This is a design run against a JAB domain-containing protein from the TACK group, using a 64-residue minibinder.

Target sequence: MIIIDPCVFEAMQEFAKNSHPHEVIVLLRGEKDGDDILVTDFLLPPFGLGGQGFASFPSHMLPIDFTIMGTAHSHPSGVLRPSTGDLHNFYGRIMMIIGPPYDEPNVAAYRKNGKRVSVKLANPQQ
Starting binder: QREKRERLMIKILFGKFPKEIEELSKANGGKLSMKKMVELVKENPKKFKDFFEKVEKEEEEEEQ

Modelled complex:
């Protein structure tokens, strides 16, 4: 199961909304907790590199960083299934896909084998 | 409370201040985390005066 900080998820939605209808991508930062993956931050790609704002991580900029759990990217169409290209470009442990409307929890996530993984917003602590 | 203010700050920053995100990314080589961007904004209140004014205005509106 993927457990994501609500602030991180909301920030991703706002980021994607501002770039709509262009796709955006971020790197998910967090940690593994048994079979669960905790997502607590994200990294932005460099602005302007790749031609459309925050739209890409060039391969030489993908970090060797044990805190990177995978990627999240937006599908402006609202279809939350991975494309063939998404699966070929899979990076890390998980791939999360978000889509419009960006004020609802429209999200799906996948492992490298294409198996869907449940996503849950973390409960606030106190 | 600080947690409520920080969530509001993050939402406003990424929702309404995209040029400031662009500038921070360019100035720092483009590998900024969401949390690091928030820290940099908090460390530079004069540079981000319009952002903090927006945060204060929206905090007041939520109290009503």
């Amino acid at each position: 199961m993927i457990i994501i900080d609500p602030c991180v998820f909301e920030a991703m939605q706002e980021f994607a909304k501002n770039s709509h209808p262009h796709e955006v991508i971020v790197l998910l930062r967090g940690e593994k907790d048994g079979d669960d993956i905790l997502v607590t931050d994200f990294l932005l790609p460099p602005f302007g590199l790749g031609g459309q704002g925050f739209a890409s991580f060039p391969s030489h900029m993908l970090p060797i960083d044990f805190t990177i759990m995978g990627t999240a990217h937006s599908h402006p169409s609202g279809v939350l299934r991975p494309s063939t290209g998404d699966l070929h470009n899979f990076y890390g442990r998980i791939m999360m896909i978000i889509g419009p409307p960006y004020d609802e929890p429209n999200v799906a996530a996948y492992r490298k084998n294409g198996k869907r993984v449940s996503v849950k917003l973390a409960n606030p602590q106190q | 409370q600080r947690e409520k203010r920080e969530r509001l700050m993050i939402k406003i920053l990424f929702g309404k201040f995209p040029k400031e995100i662009e500038e921070l990314s360019k100035a720092n080589g483009g590998k900024l985390s969401m949390k690091k961007m928030v820290e940099l904004v908090k460390e530079n209140p004069k540079k981000f005066k319009d952002f903090f004014e927006k945060v204060e205005k929206e905090e007041e509106e939520e109290e009503q």

Every structure and every binding outcome described here is computed; none of it has been measured in a laboratory.

Trial 1 makes two substitutions in the starting design, K11E and S33R. The binder's K11, on helix 1, lies against the target's E14. S33, in the loop before helix 3, hydrogen-bonds to the target's D41 and touches L43. With the starting design as the point of comparison, the predicted binding outcome for K11E plus S33R is a large loss. The model finds no dependable placement for the variant, so there are no new contacts to read. One plausible contributor is charge: E11 would put an acid where a lysine had faced an acid. The pair is dropped.

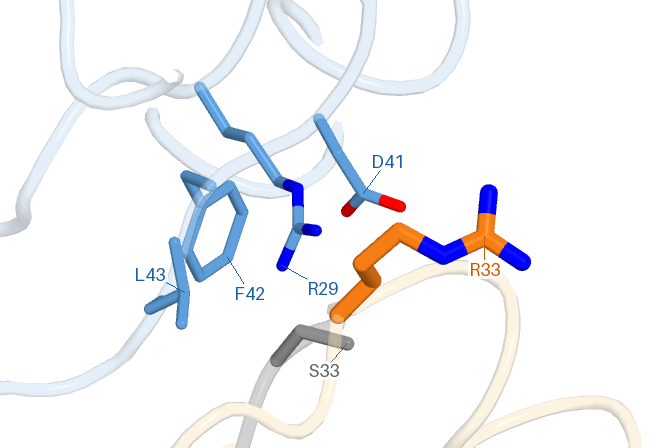
Close-up of S33R, with the old side chain in gray, the new one in orange and the target's R29, D41, F42 and L43 in blue. Throughout, dashed lines are the polar contacts of just the one model drawn; only those that persist from model to model count as bonds in the text.

Trial 2 returns to the starting design and brings in I10W, K26M and S33D. I10, on helix 1, touches the target's C7 and A11; K26, on helix 2, rests on F47; S33 has the D41 and L43 contacts already described. The modeled complex suggests that this trio, versus the incumbent, greatly loosens binding to the target. Again no trustworthy pose emerges. An aspartate at 33 would sit near the target's own D41, and that repulsion may contribute, but the three changes can't be separated. The starting design stays.

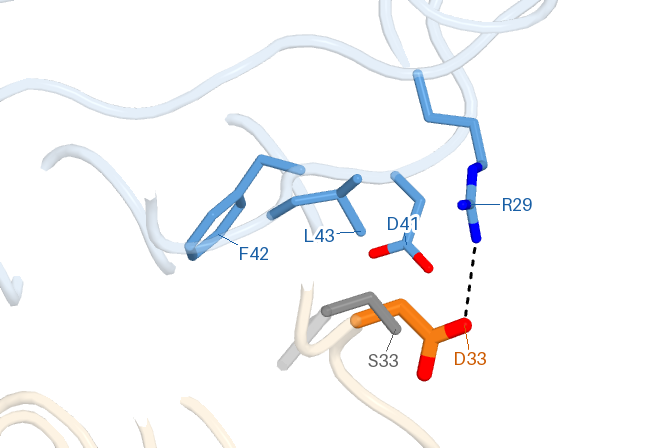
Close-up of S33D, with the target's R29, D41, F42 and L43.

Trial 3 looks at R2Y and K31W. R2, in the loop ahead of helix 1, has no steady contact with the target. K31, in the loop between helices 2 and 3, lies against the target's M61. Predicted call, against the incumbent: binding is greatly enhanced. W31 now reaches L27, L43, L44, P45, P46, F57 and P63, and its side chain hydrogen-bonds to the backbone of M61. Y2 touches D5 and V8, and its side chain hydrogen-bonds to the backbone of T40. Nearby, the binder's R7 trades a salt bridge with the target's E10 for one with D5. The likely reason is that a large aromatic suits this greasy, proline-lined surface better than lysine does, though the trial doesn't separate the two changes. Both are carried forward.

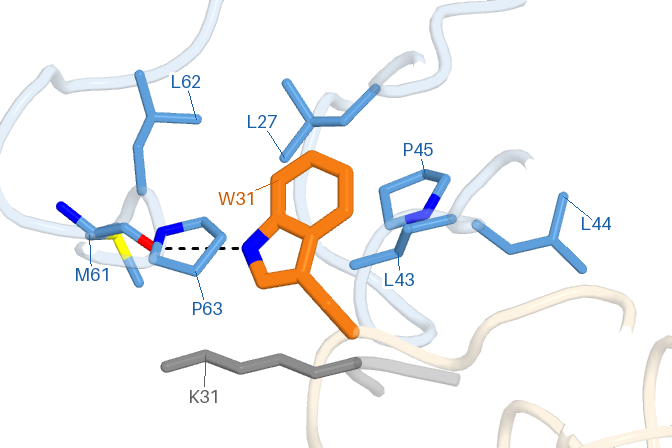
Close-up of K31W, with the target's L27, L43, L44, P45, M61, L62 and P63.

Trial 4 builds S25T, K26R and K35S on that new incumbent. On helix 2, S25's side chain hydrogen-bonds to the backbone of the target's P45, and K26 rests on F47. On helix 3, K35 lies against D41, and its backbone hydrogen-bonds to the same residue. Toward the target, the variant is predicted to be the stronger binder, by a plain margin. T25 swaps its hydrogen bond for contact with L44, R26 stays on F47, and S35 keeps the backbone bond while adding another hydrogen bond to D41. That extra bond may help, but the contacts don't show which change matters most. All three are carried forward.

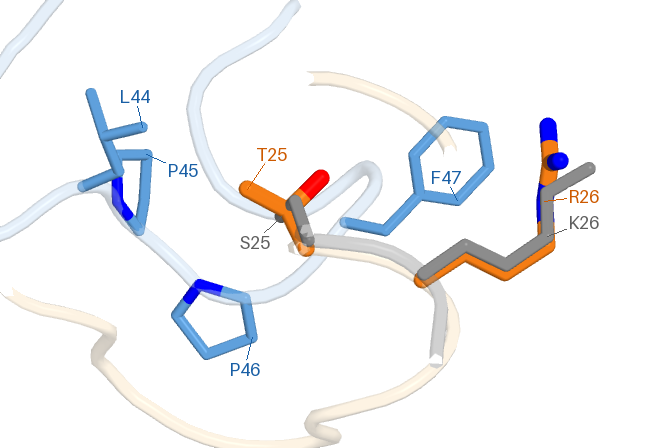
Close-up of S25T and K26R, with the target's L44, P45, P46 and F47.

Trial 5 tests I10F with R26K. In the incumbent, I10 touches the target's C7 and R26 covers F47. The binding outcome for the pair, with the incumbent as the point of comparison, is a predicted loss, plain rather than large. Yet F10 still touches C7 and K26 still covers F47. The binder's K11 even gains a salt bridge with the target's E10, while P18 loses N18 and W31 loses V26. Those small shifts don't really explain the result, and neither substitution can be singled out. The incumbent stays.

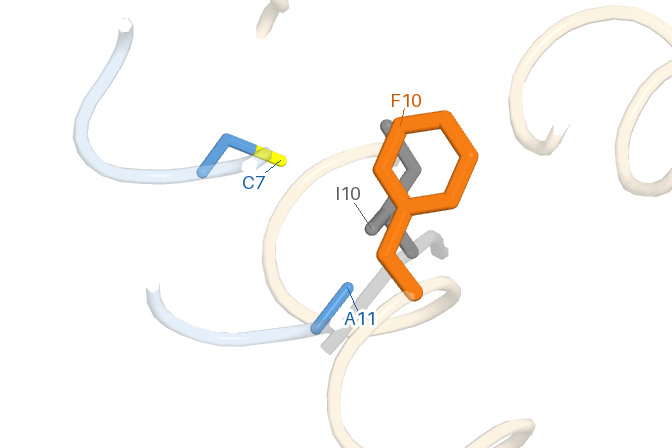
Close-up of I10F, with the target's C7 and A11.

Trial 6 combines I10L, K11R and M37A. I10 touches the target's C7, K11 has no steady partner, and M37, on helix 3, lies against L44. The modeled complex suggests that the trio, versus the incumbent, loosens binding by a large amount. L10 keeps C7, and R11 reaches E10 and E14, but A37 touches nothing on the target. Alanine is simply too short to replace methionine's contact, though whether that drives the loss is unclear. None of the three is kept.

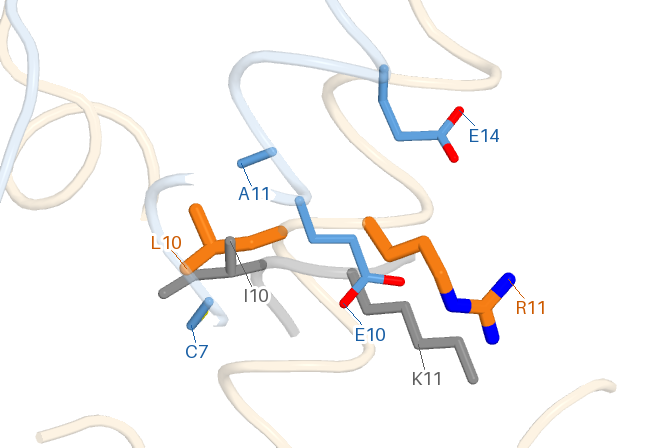
Close-up of I10L and K11R, with the target's C7, E10, A11 and E14.

Trial 7 takes on Y2E, R7E and S33F. Y2 touches the target's D5 and V8 and hydrogen-bonds to the backbone of T40. R7, on helix 1, forms a salt bridge with D5 and touches C7. S33 now touches only L43. Predicted call: binding is greatly reduced relative to the incumbent. The model offers no reliable pose. Two new acids near the target's D5 would be expected to repel it, which is a reasonable suspicion, but S33F is in the mix too. The incumbent stands.

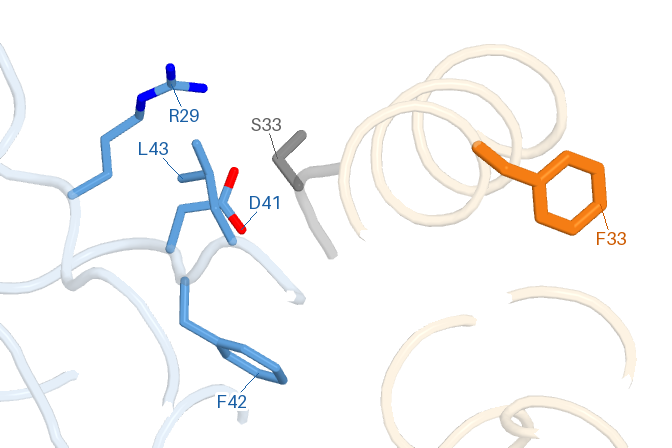
Close-up of S33F, with the variant laid onto the earlier design's pose and the target's R29, D41, F42 and L43.

Trial 8 pairs I10L with S35E. I10 touches the target's C7; S35 hydrogen-bonds to D41 through its backbone and makes a further hydrogen bond there. Built from the incumbent, the variant is predicted to be much the weaker binder. L10 holds C7 and E35 keeps the backbone bond, but its acidic side chain now sits close to the acidic D41. Elsewhere, Y2 loses D5 and T40, and R7 loses its salt bridge with D5. Repulsion at D41 is a likely part of the story, with I10L as a possible partner. Neither is adopted.

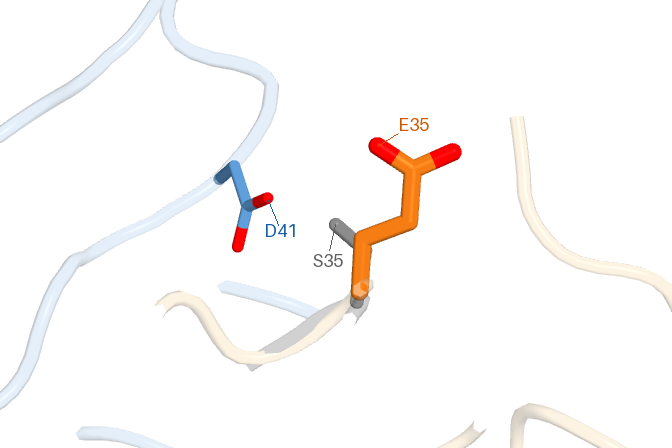
Close-up of S35E, with the target's D41.

Trial 9 substitutes E6D on helix 1 and V38L on helix 3. Neither original residue has a steady contact with the target. The predicted binding outcome, with the incumbent as the point of comparison, is a wash. D6 and L38 make no steady contacts either, which fits: both swaps are conservative and away from the interface. The incumbent is unchanged.

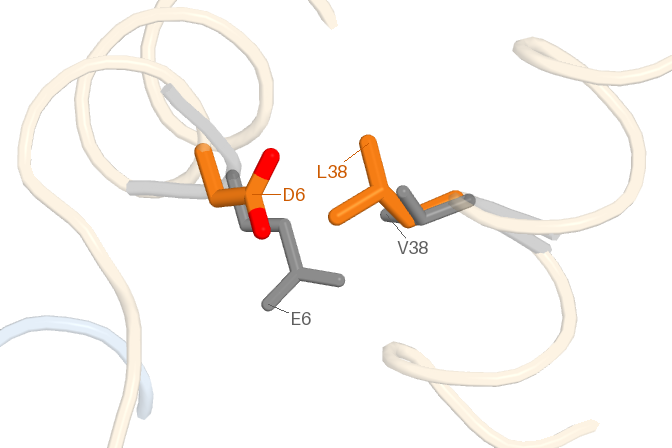
Close-up of E6D and V38L, with no target residue near enough to be drawn.

Trial 10 tries K11R on helix 1 and E56D on helix 4. Neither K11 nor E56 holds a steady contact with the target. The modeled complex suggests that the pair, versus the incumbent, leaves binding about the same. R11 only grazes the target's E10, and D56 touches nothing. Each substitution preserves its charge, so a small effect is unsurprising. The incumbent remains.

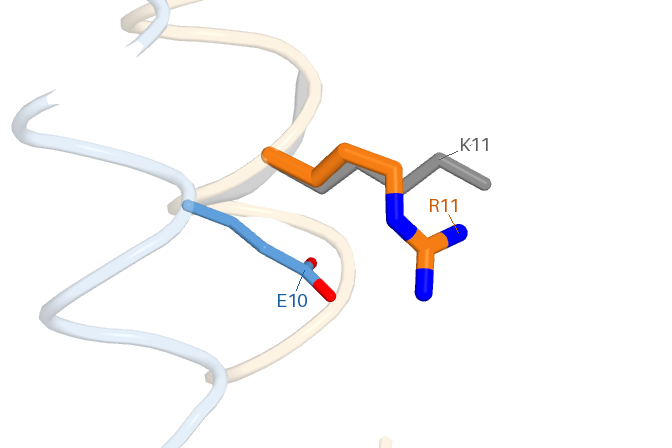
Close-up of K11R, with the target's E10.

Trial 11 looks at Y2W, R7A and I10T. Y2 touches the target's D5 and V8 and hydrogen-bonds to T40's backbone; R7 bridges to D5 and touches C7; I10 also touches C7. Predicted call: a large reduction in binding against the incumbent. W2 finds no steady contact, while A7 and T10 both still reach C7. Alanine has no charge to pair with D5, so losing that salt bridge may hurt, as may losing everything Y2 did. The trial can't apportion the blame, and nothing is kept.

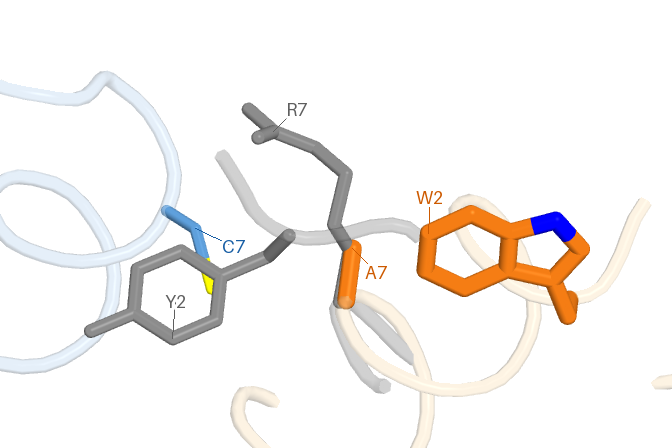
Close-up of Y2W and R7A, with the old binder laid onto the new pose and the target's C7.

Trial 12 combines Q1S, at the start of the chain, with I10L. Q1 makes only marginal contact with the target's D5 and P124; I10 touches C7. Against the incumbent, the variant is predicted to be the weaker binder, by a plain margin. S1 still brushes D5, and L10 still touches C7. The binder's R7, however, loses its salt bridge with D5, and W31 loses V26. Leucine is as greasy as isoleucine but shaped differently, so fit may matter here; the contacts don't prove it. The incumbent stays.

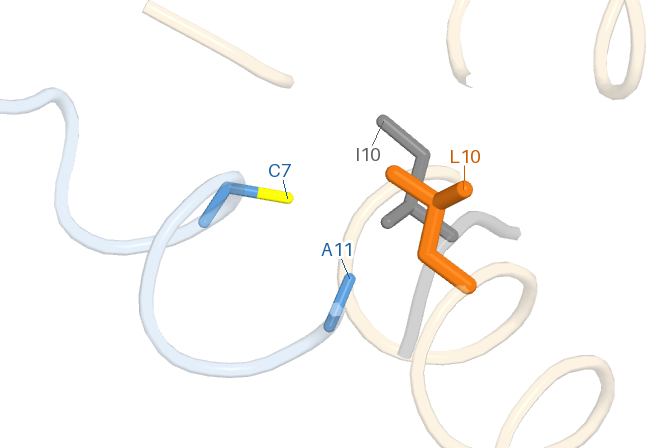
Close-up of I10L, with the target's C7 and A11.

Trial 13 puts R26K together with M34F. R26 covers the target's F47. M34, on helix 3, touches V8 and F42, and its backbone hydrogen-bonds to D41 and to F42's backbone. The binding outcome, with the incumbent as the point of comparison, is a large predicted loss. F34 keeps both backbone bonds and F42, but exchanges V8 for A11. K26 drifts to a light touch on P46, Y2 loses T40, and R7 switches from D5 to E10. Phenylalanine's rigid bulk may disturb the surroundings, though R26K could share the blame. Both are set aside.

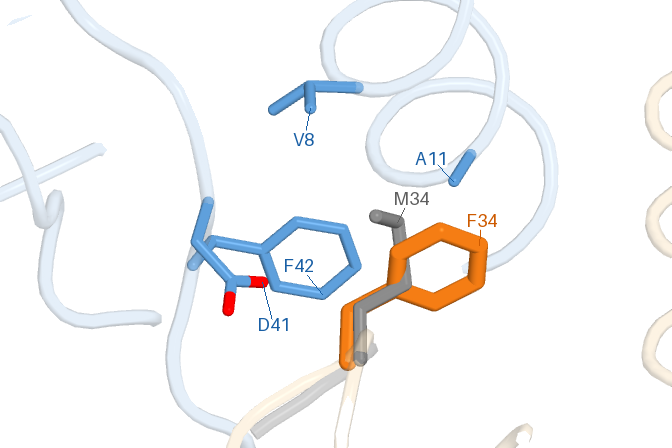
Close-up of M34F, with the target's V8, A11, D41 and F42.

Trial 14 tests W31L and S33R. W31 spans the target's V26, L27, L43, L44, P45, P46, F57 and P63; S33 touches L43. The modeled complex suggests that the pair, versus the incumbent, greatly loosens binding. L31 retains only P46 and P63, plus a backbone-to-backbone hydrogen bond with L44. R33 touches L43 but also crowds the target's R29, placing like charges together. Leucine is too small to cover what tryptophan covered, which probably matters, with the charge clash a second suspect. The incumbent holds.

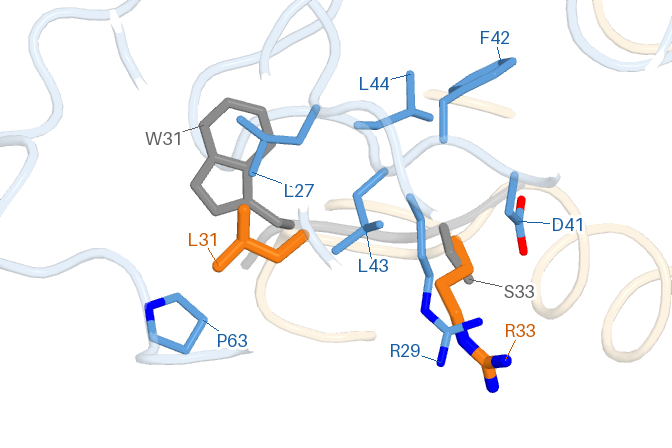
Close-up of W31L and S33R, with the target's L27, R29, D41, F42, L43, L44 and P63.

Trial 15 takes F14Y, R26Y and S33T. F14, on helix 1, touches the target's A11 and F42, and its backbone hydrogen-bonds to N18. R26 covers F47, and S33 touches L43. Predicted call: binding is greatly reduced relative to the incumbent. Y14 gains F15 and L44 but loses the bond to N18; Y26 has no steady contact; T33 stays on L43. Tyrosine adds a polar group to a largely greasy patch, a possible cost at 14, but three changes together leave this open. None is carried forward.

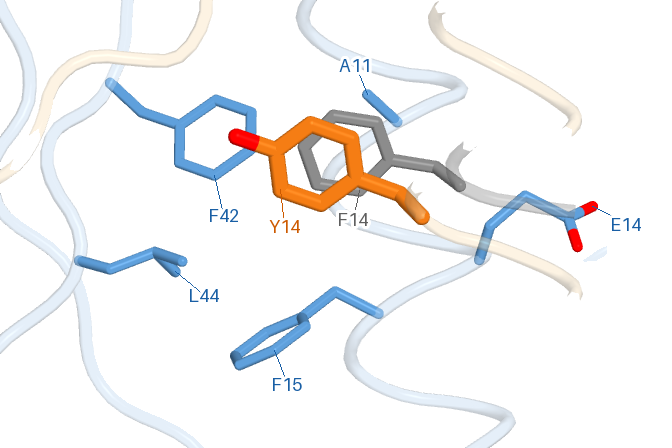
Close-up of F14Y, with the target's A11, E14, F15, F42 and L44.

Trial 16 introduces Y2S, I21F and S33T. Y2 has its contacts with the target's D5, V8 and T40; I21, on helix 2, just grazes L44; S33 touches L43. Built from the incumbent, this variant is predicted to be much the weaker binder. F21 makes firmer contact with L44, and T33 touches R29 and L43, but S2 reaches nothing. Serine is too small to stand in for tyrosine, a likely contributor, though not an isolated one. The incumbent stays.

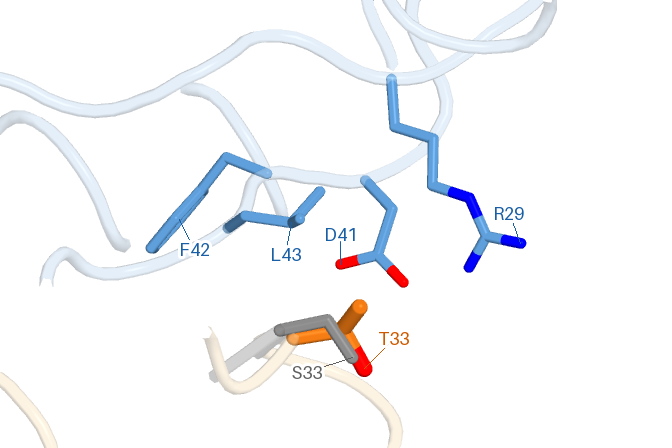
Close-up of S33T, with the target's R29, D41, F42 and L43.

Trial 17 substitutes E3S, in the loop before helix 1, and M37S, on helix 3. E3 has no steady contact; M37 touches the target's L44. The predicted binding outcome, with the incumbent as the point of comparison, is a wash. S3 touches nothing, and S37 is too short to keep L44. That contact therefore looks dispensable, which also makes its absence a poor explanation for trial 6. The incumbent is unchanged.

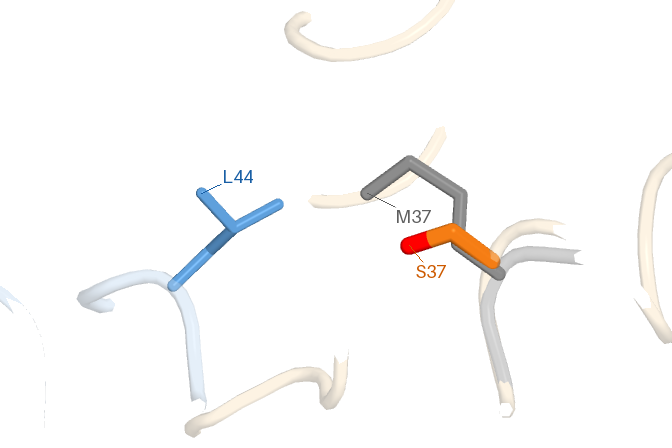
Close-up of M37S, with the target's L44.

Trial 18 pairs R26K with W31R. R26 covers the target's F47, and W31 spans the broad greasy surface from V26 to P63. The modeled complex suggests that the pair, versus the incumbent, loosens binding by a large amount. K26 keeps F47. R31 holds P46 and P63 and hydrogen-bonds to M61's backbone, but the other contacts go. A charged, flexible side chain is probably a poor replacement for a broad aromatic here. Neither substitution is kept.

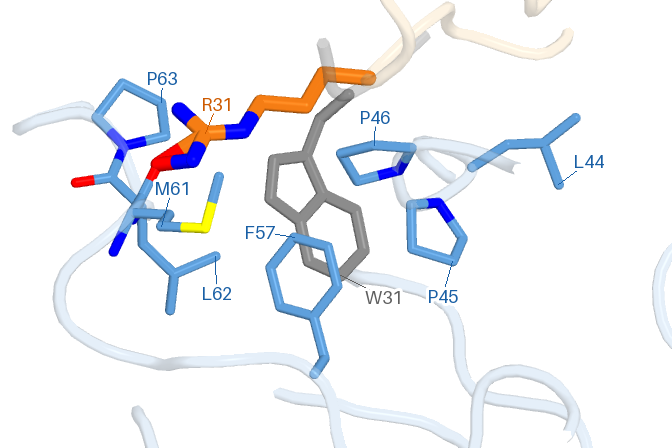
Close-up of W31R, with the target's L44, P45, P46, F57, M61, L62 and P63.

Trial 19 tries F14L and M34F. F14 touches the target's A11 and F42, with its backbone bonded to N18; M34 touches V8 and F42, with backbone bonds to D41 and F42. Predicted call: a large reduction in binding against the incumbent. L14 touches A11, E14 and F15 but loses F42 and the N18 bond. F34 gives up V8 and the D41 bond. Leucine's smaller side chain may fill the space less well, but the two changes can't be told apart. The incumbent survives.

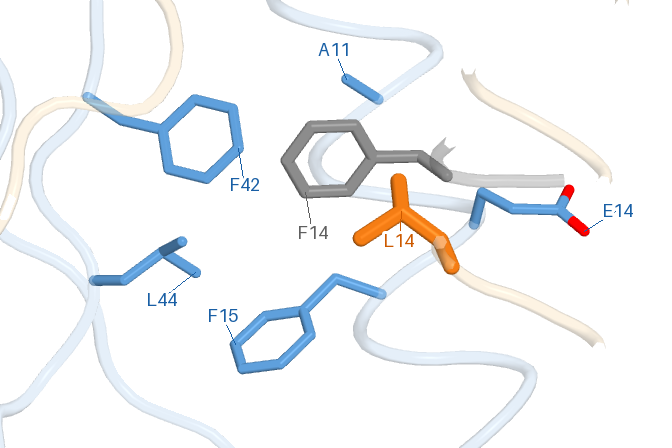
Close-up of F14L, with the target's A11, E14, F15, F42 and L44.

The best design overall is therefore the one from trial 4, which carries R2Y, S25T, K26R, K31W and K35S. It is predicted to bind far better than the starting design.

Final binder: QYEKRERLMIKILFGKFPKEIEELTRANGGWLSMSKMVELVKENPKKFKDFFEKVEKEEEEEEQ

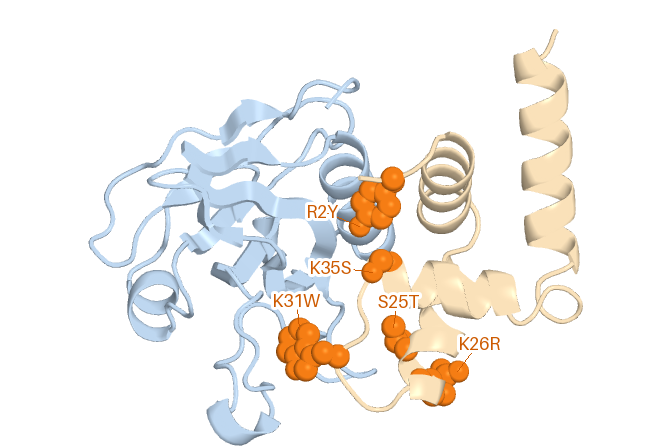
The whole final complex, with the target in pale blue, the binder in pale orange and the side chains that differ from the start as orange spheres.

What do the predictions favor against this target? Above all, a broad aromatic at position 31, where tryptophan covers the greasy surface around L27, L43, L44, the prolines and F57. Leucine and arginine there both come with large predicted losses. At position 2, tyrosine reaches D5, V8 and T40's backbone; glutamate, tryptophan and serine all appear in losing combinations.

On helix 1, the predictions favor keeping I10 against C7 and F14 against A11 and F42, since every replacement tried at either position sits in a losing set. R7 is worth keeping for its positive charge beside D5. On helix 3, M34 looks better than phenylalanine, and a small polar serine at 35 suits D41. Serine also looks safest at 33: arginine, aspartate, phenylalanine and threonine all lose in company. Arginine at 26 covers F47, but the evidence for preferring it to lysine is tangled up with other changes.

Charge deserves care. The target shows acids at D5, E10, E14 and D41, so new acids facing them are best avoided, as is a positive charge beside R29. By contrast, E6D, V38L, K11R, E56D, E3S and M37S are predicted to be nearly neutral in the pairs tested, so those positions seem to leave some freedom.